The nanobody covered a loop-rich, largely basic face of a bacterial EndoU nuclease domain-containing protein from Fusobacterium. All structures and all verdicts on binding here came from prediction, not measurement.

Target sequence: MTMPIEMQEHVFGEVKHLRNGTIKTTEEYAVSNQVKIRNITNIQYNNVFQAKVEIYDPVTNQYILKSNNNGLSTFFPVYWTRERILIEAESAFGNRVSHSNPNMLNKGFYEGKTKSGVKVDIGRKTLYPQERQ

Starting nanobody: QVQLVESGGRLVQTGGSLRLSCAASGDISSVDEMGWFRQAPGKEREFVAAIEWSSGRPYYADSVAGRFTISRDNAKNTVALQMNSLKPEDTAIYYCAAADDLNDDDDFVYWGQGTQVTVSS

A model of the two together, with the target as the first chain:
């Protein structure tokens, strides 16, 4: 049982140049060399945290501020390696259940918990830590 | 604006098969994903299946994986849902939905009016 490759890629963020000329960032959930962290906030007991983020756009060669959720993303712990993030996310994906929040369920979301107990939301293309642990 | 029209919903017996179709029209050049949701009486609407328009990559809810197949016809701007091994719990109004490339990857913004599927014991 494995996450779709697109879901694996979404964990680490990207910039999309849409057909109408608009630039959209994906949700970013892991620290990487494509990401500038600006303001770390809300560090939780398991080291899941929130921060404002900029994502590198190779087309413009600039960092673009994330536009949704007031620029905030919720991140896996900063000292988790890329490999650990994928292993933990795969565990949560494999044990996913229907989301308990009706609003998320109506969007087709599942919820899961990694081996380390990090709670995640899981869409059809996305997997990210929940804001509240 | 995008308009979505479903067809094919009907009464079938348990174990039967049914094919739903959804035709898209309007400003469809911005649509990057189409899919199906369903809502049974007294229950929340739930995701069934979706397909990315350009790649053809499908996504399925766990409850239908292996029984339902989503497909697209780019020339006709349609998606279809082949439903096999139908169960009474598949009884619902099935809604076609579409996401455009200006929205979050998981957000569907255009919705059809629905087609009723009833699976009898």
């Amino acid at each position: 049982m494995t996450m779709p490759i697109e879901m694996q890629e979404h964990v680490f963020g990207e910039v999309k140049h849409l057909r109408n000329g608009t630039i959209k960032t994906t949700e970013e959930y892991a620290v990487s060399n494509q990401v500038k962290i600006r303001n770390i906030t809300n560090i939780q007991y398991n080291n899941v945290f929130q921060a404002k983020v900029e994502i590198y756009d190779p087309v413009t060669n600039q960092y673009i501020l994330k536009s949704n959720n007031n620029g905030l993303s919720t991140f896996f712990p900063v000292y988790w390696t890329r490999e650990r993030i994928l292993i933990e996310a795969e565990s949560a994906f494999g044990n996913r259940v229907s989301h308990s929040n009706p609003n998320m369920l109506n969007k087709g979301f599942y919820e899961g918990k990694t081996k380390s107990g990090v709670k995640v939301d899981i869409g059809r293309k996305t997997l990210y830590p929940q804001e509240r642990q | 604006q995008v308009q979505l029209v479903e067809s094919g919903g009907r009464l079938v017996q348990t174990g039967g098969s049914l094919r739903l179709s959804c035709a898209a029209s309007g400003d469809i050049s911005s649509v990057d994903e189409m899919g199906w949701f369903r809502q049974a009486p007294g229950k929340e609407r739930e995701f069934v299946a979706a397909i990315e328009w350009s790649s053809g990559r499908p996504y399925y809810a766990d409850s239908v994986a292996g029984r339902f197949t989503i497909s697209r016809d780019n020339a006709k701007n349609t998606v279809a849902l082949q439903m096999n091994s139908l169960k009474p719990e598949d009884t619902a109004i099935y809604y076609c939905a579409a996401a455009d490339d200006l929205n979050d990857d998981d957000d569907f913004v255009y919705w059809g009016q629905g087609t009723q599927v009833t699976v009898s014991s």

Residues are numbered sequentially along each chain, not by an antibody scheme. At the start, all three binder CDRs touched the target. Its Arg124 and Lys125 lay between CDR1, CDR2 and an acidic CDR3, which also reached the target's Arg19, Lys24 and Lys107. Every swap was made in the binder, on the running best.

The predicted effect of E52Y on binding was unfavorable. The binder's Glu52, in CDR2, had formed a salt bridge with the target's Lys125, and the mutant had no reliable pose. Tyrosine removed a likely repulsion from the target's Glu6, but the lost charge pair or the added bulk apparently mattered more.

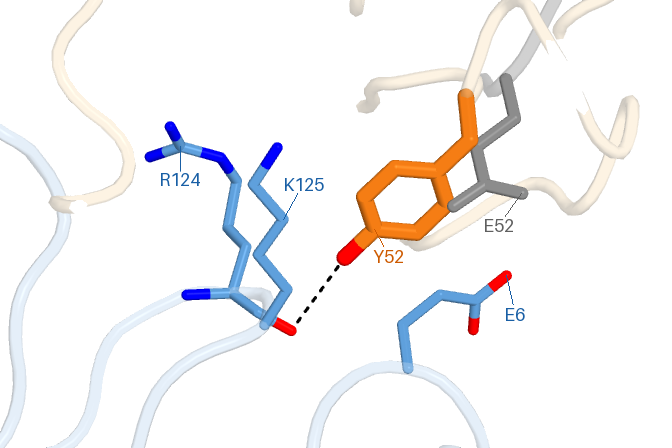
E52Y beside the target's Glu6, Arg124 and Lys125, with the old side chain gray, the new one orange and target residues blue. These views use one predicted model apiece and draw its polar contacts as dashes; the discussion ignores those that don't recur across predictions.

With E52P+D105E, the binder was expected to bind less strongly, and it could not be placed with confidence. Proline removed the bridge to the target's Lys125 and restricted the CDR2 backbone. Glutamate lengthened a CDR3 side chain that had paired with the target's Lys24. The two effects could not be separated.

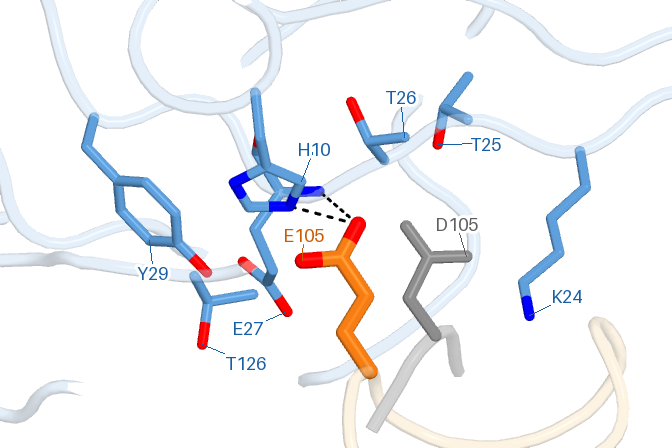
D105E among target residues including His10, Lys24 and Thr126.

Y59G+D106L hurt modelled binding and left the pose uncertain. In CDR2, Tyr59 had hydrogen-bonded to the target's Glu6 and rested against Arg124 and Lys125. In CDR3, Asp106 had bonded to the target's Arg124 and Thr126. Glycine offers no side chain for packing and leucine no polar group, so either loss could have been responsible.

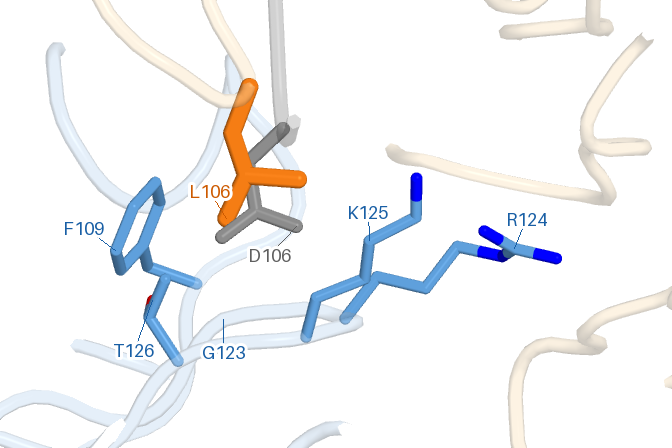
D106L against the target's Phe109 and Gly123 through Thr126.

Against the running best, D101E+V109T ranked higher for predicted binding and was carried forward. Both swaps lay in CDR3. Glu101 kept the salt bridge to the target's Arg19 and the contact with Leu18, and now also packed against that arginine. The binder's Asp106 gained hydrogen bonds to the backbone of the target's Lys125 and Thr126. Position 109 had no steady contact before or after, so glutamate's longer reach was the more visible explanation, though it was not isolated.

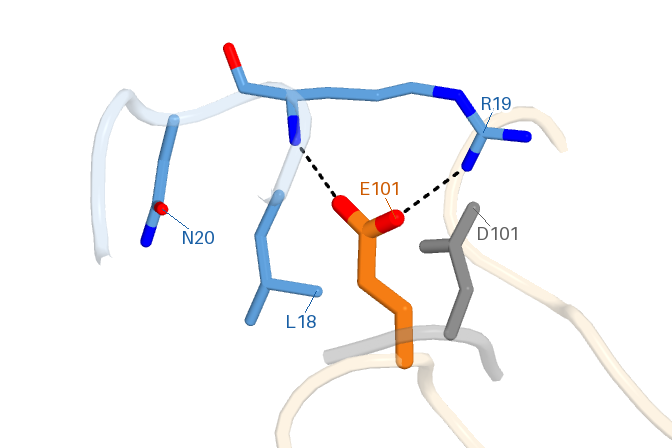
D101E beside the target's Leu18, Arg19 and Asn20.

Checked in silico, E52Y+N103Y looked like a downgrade, with no dependable pose. The binder's Asn103 had held the target's Lys24 through a backbone hydrogen bond. Because E52Y had already been harmful alone, this mutant said little about tyrosine at 103.

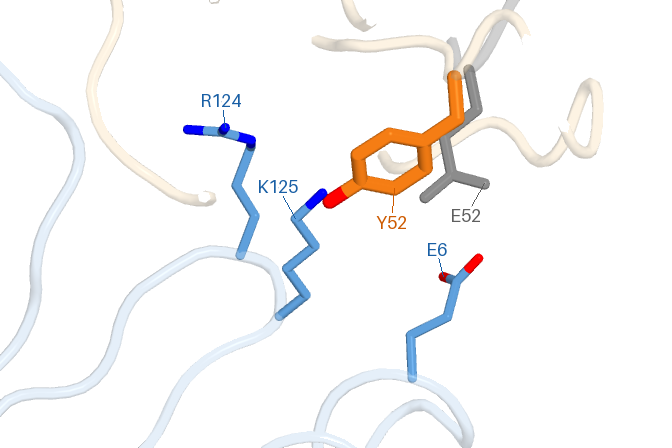
E52Y near the target's Glu6, Arg124 and Lys125.

Y59R had an unfavorable computed effect, and the model found no convincing pose. Arginine might have paired with the target's Glu6, but it also put a positive charge where the ring had lain against Arg124 and Lys125. Repulsion was a plausible cause.

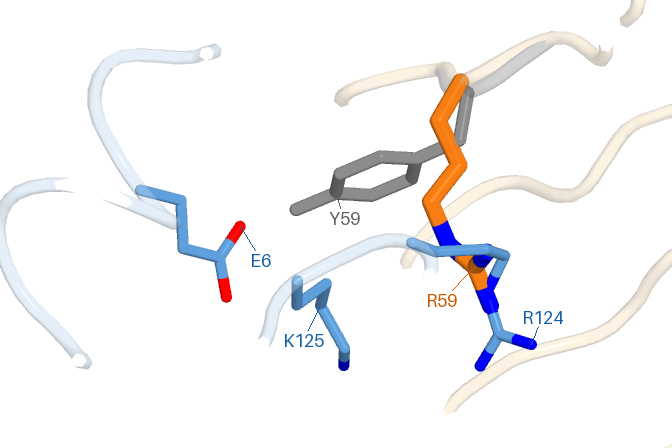
Y59R, laid onto the earlier pose, with the target's Glu6, Arg124 and Lys125.

The N103H+D106K mutant was predicted to bind more weakly. The binder's His103 only grazed the target's Lys24. Lys106 gave up aspartate's whole network with the target's Arg124, Lys125 and Thr126, contacting Phe109 and Tyr128 instead. Lysine cannot accept hydrogen bonds from backbone amides or pair with arginine, which made the charge reversal the likelier culprit.

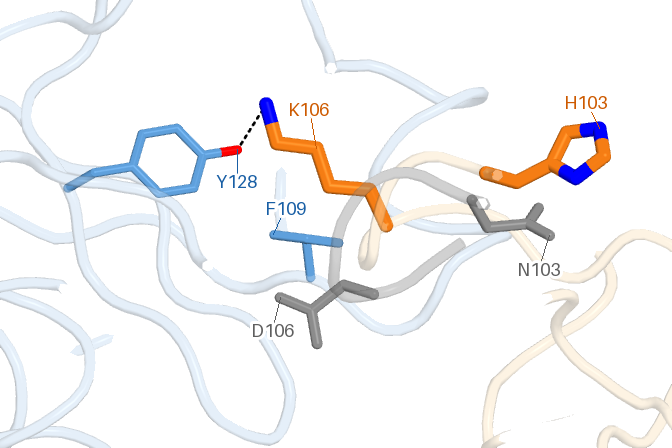
D106K and N103H, with the old binder laid onto the new pose and the target's Phe109 and Tyr128 drawn.

Y59L+D105W neither helped nor hurt modelled binding appreciably, and was not kept. The binder's Leu59 lost the hydrogen bond to the target's Glu6 but still packed against Arg124 and Lys125, suggesting that uncharged bulk was the main need there. Trp105 traded a salt bridge with the target's Lys16 for broad contact, including His10, Lys24 and Thr126, and a hydrogen bond to the Thr25 backbone. Framework bonds to the target's Asn106 disappeared, so gains and losses may have cancelled.

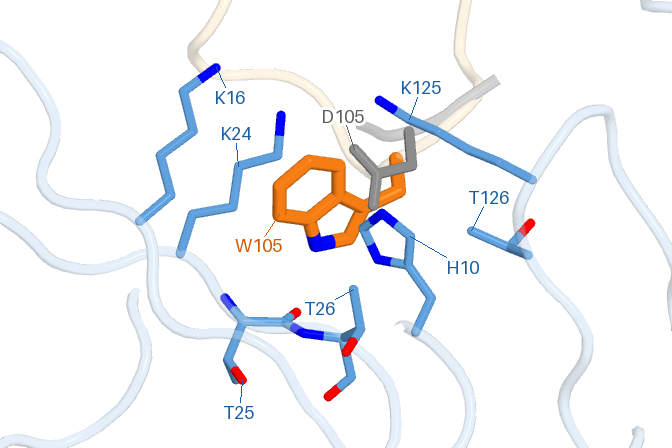
D105W among target residues including His10, Lys16, Lys24, Thr25 and Thr126.

Compared with the running best, E101I+D106E ranked about equally for predicted binding and was set aside. The binder's Ile101 lost the bridge to the target's Arg19 and touched Asn20 instead. Glu106 preserved aspartate's bonds to the target's Arg124, Lys125 and Thr126. That network evidently accommodated either acid, while the Arg19 bridge appeared dispensable.

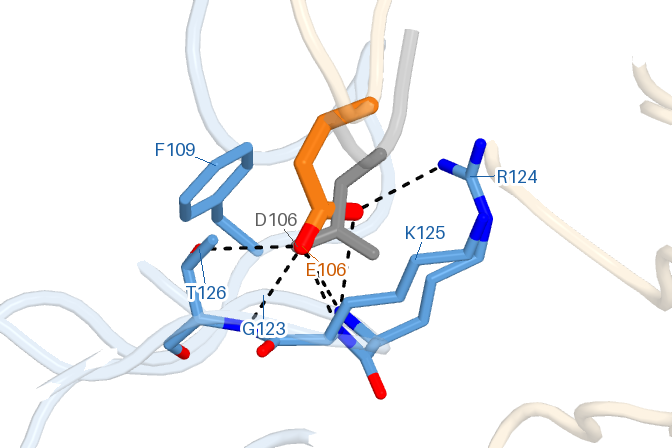
D106E against the target's Phe109 and Gly123 through Thr126.

In the model, S29N+D105E looked like a wash, leaving the running best unchanged. In CDR1, Ser29 had made a backbone hydrogen bond to the target's Arg19, which asparagine scarcely reached. Glu105 exchanged the bridge to the target's Lys16 for packing on His10 and Thr126. This tolerance suggested that proline had been the problem in E52P+D105E.

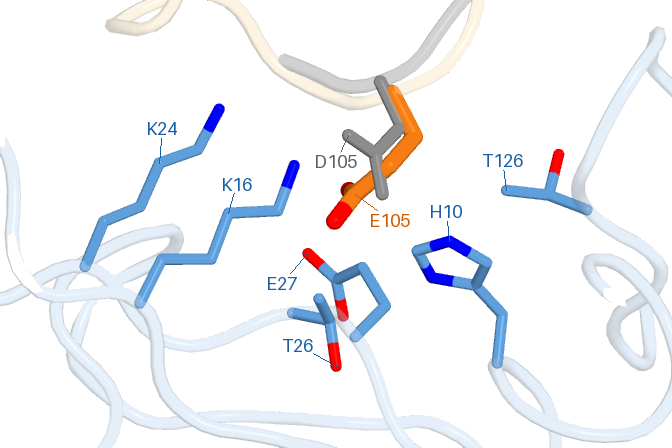
D105E with target residues including His10, Lys16 and Thr126.

For E33Q, the predicted effect on binding was unfavorable, and no trustworthy pose emerged. Glu33, in CDR1, had bridged both Arg124 and Lys125 of the target. Glutamine is nearly the same shape but neutral, so the charge itself seemed to matter.

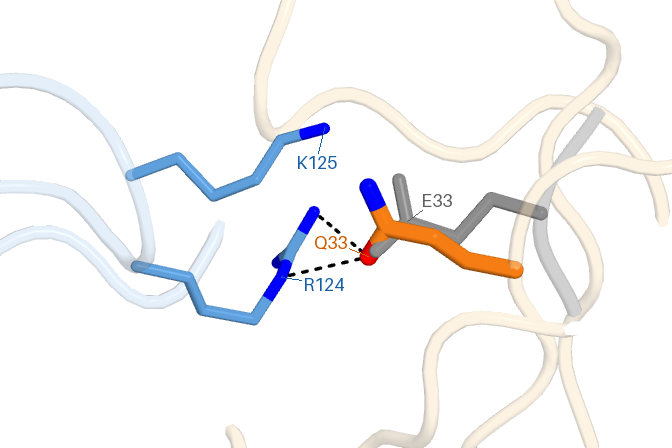
E33Q beside the target's Arg124 and Lys125.

With F108L, the binder was expected to bind far less strongly, and its placement became unreliable. Phe108, in CDR3, had packed only against the target's Arg124. A flat ring suits an arginine better than leucine does, but that one contact hardly explained so large a drop. The ring may also have supported the loop's shape.

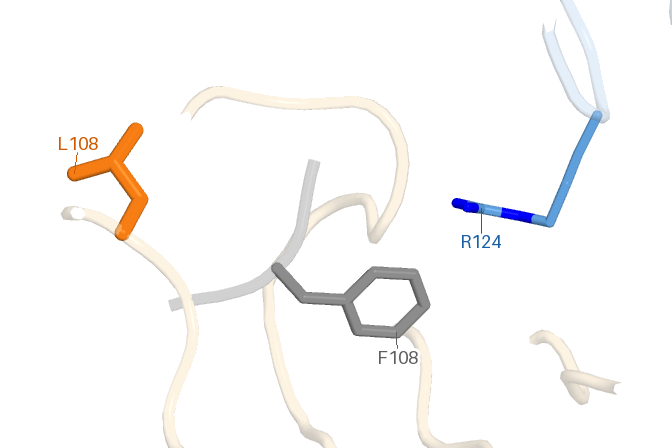
F108L, laid onto the earlier pose, with the target's Arg124.

A50Q+R57I, both in CDR2, helped computed binding and became the running best. Ala50 had only brushed the target's Arg124, whereas glutamine reached far enough to pack against it and form a hydrogen bond. Ile57 gave up a salt bridge to the target's Glu6, but also removed a positive charge from a binder facing a basic surface. Either swap could have contributed. The gain came even though the binder's Glu33 and Glu101 lost their bridges to the target's Arg124 and Arg19, respectively.

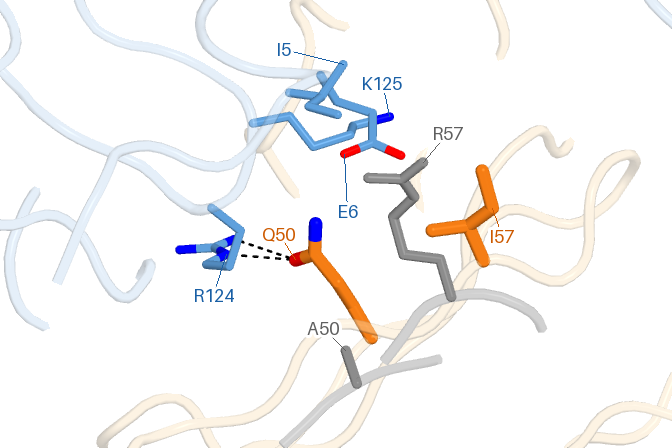
A50Q and R57I with the target's Ile5, Glu6, Arg124 and Lys125.

Set against the running best, D107Y+F108Y ranked far lower for predicted binding, without a credible pose. Tyrosine at 107 removed the binder's salt bridge to the target's Lys107. Phe108 had by then been only lightly in touch with the target, so any harm from the added hydroxyl may have arisen within the nanobody. Neither swap was tested alone.

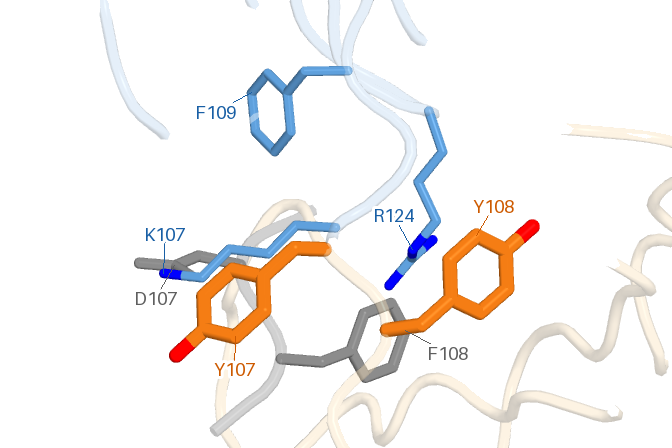
D107Y and F108Y near the target's Lys107, Phe109 and Arg124.

Checked computationally, E52D looked like an upgrade and was kept. The shorter acid retained the salt bridge to the target's Lys125 and added one to Lys16. In CDR1, Asp32 also gained a bridge to that Lys16, and Ser29 bonded backbone to backbone with the target's Asn20. Together with the tyrosine and proline mutants, this suggested that position 52 suited a compact negative charge.

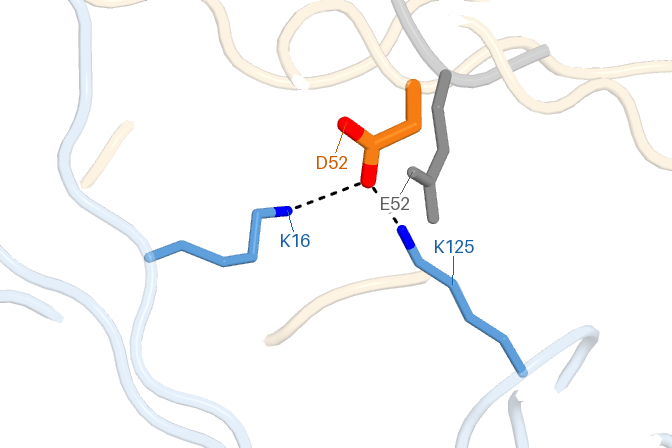
E52D with the target's Lys16 and Lys125.

The best design overall carried A50Q+E52D+R57I+D101E+V109T. It ranked far above the start for predicted binding, with a confidently modelled interface in which the binder's Glu101 now lay against the target's Asn20, Thr22 and Ser67.

Final nanobody: QVQLVESGGRLVQTGGSLRLSCAASGDISSVDEMGWFRQAPGKEREFVAQIDWSSGIPYYADSVAGRFTISRDNAKNTVALQMNSLKPEDTAIYYCAAADELNDDDDFTYWGQGTQVTVSS

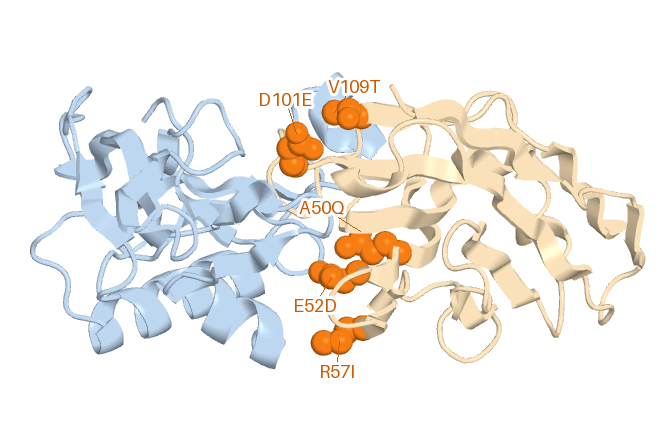
The final complex, with the target pale blue, the binder pale orange and the side chains that differ from the start as orange spheres.

The predictions favored a binder built around the target's Arg124, Lys125 and Thr126. They favored an acid at binder position 33, aspartate at 52 to reach both Lys125 and Lys16, and either acid at 106 to engage the arginine and the neighboring backbone. Around those charges they preferred uncharged bulk at 59, phenylalanine at 108, and glutamine at 50 together with isoleucine at 57. Asp107, paired with the target's Lys107, was worth keeping on less direct evidence, while binder positions 29, 101 and 105 appeared more forgiving. The changes to avoid were neutralizing the acids at 33, 52 or 106, placing a positive charge at 59 or 106, and replacing Phe108.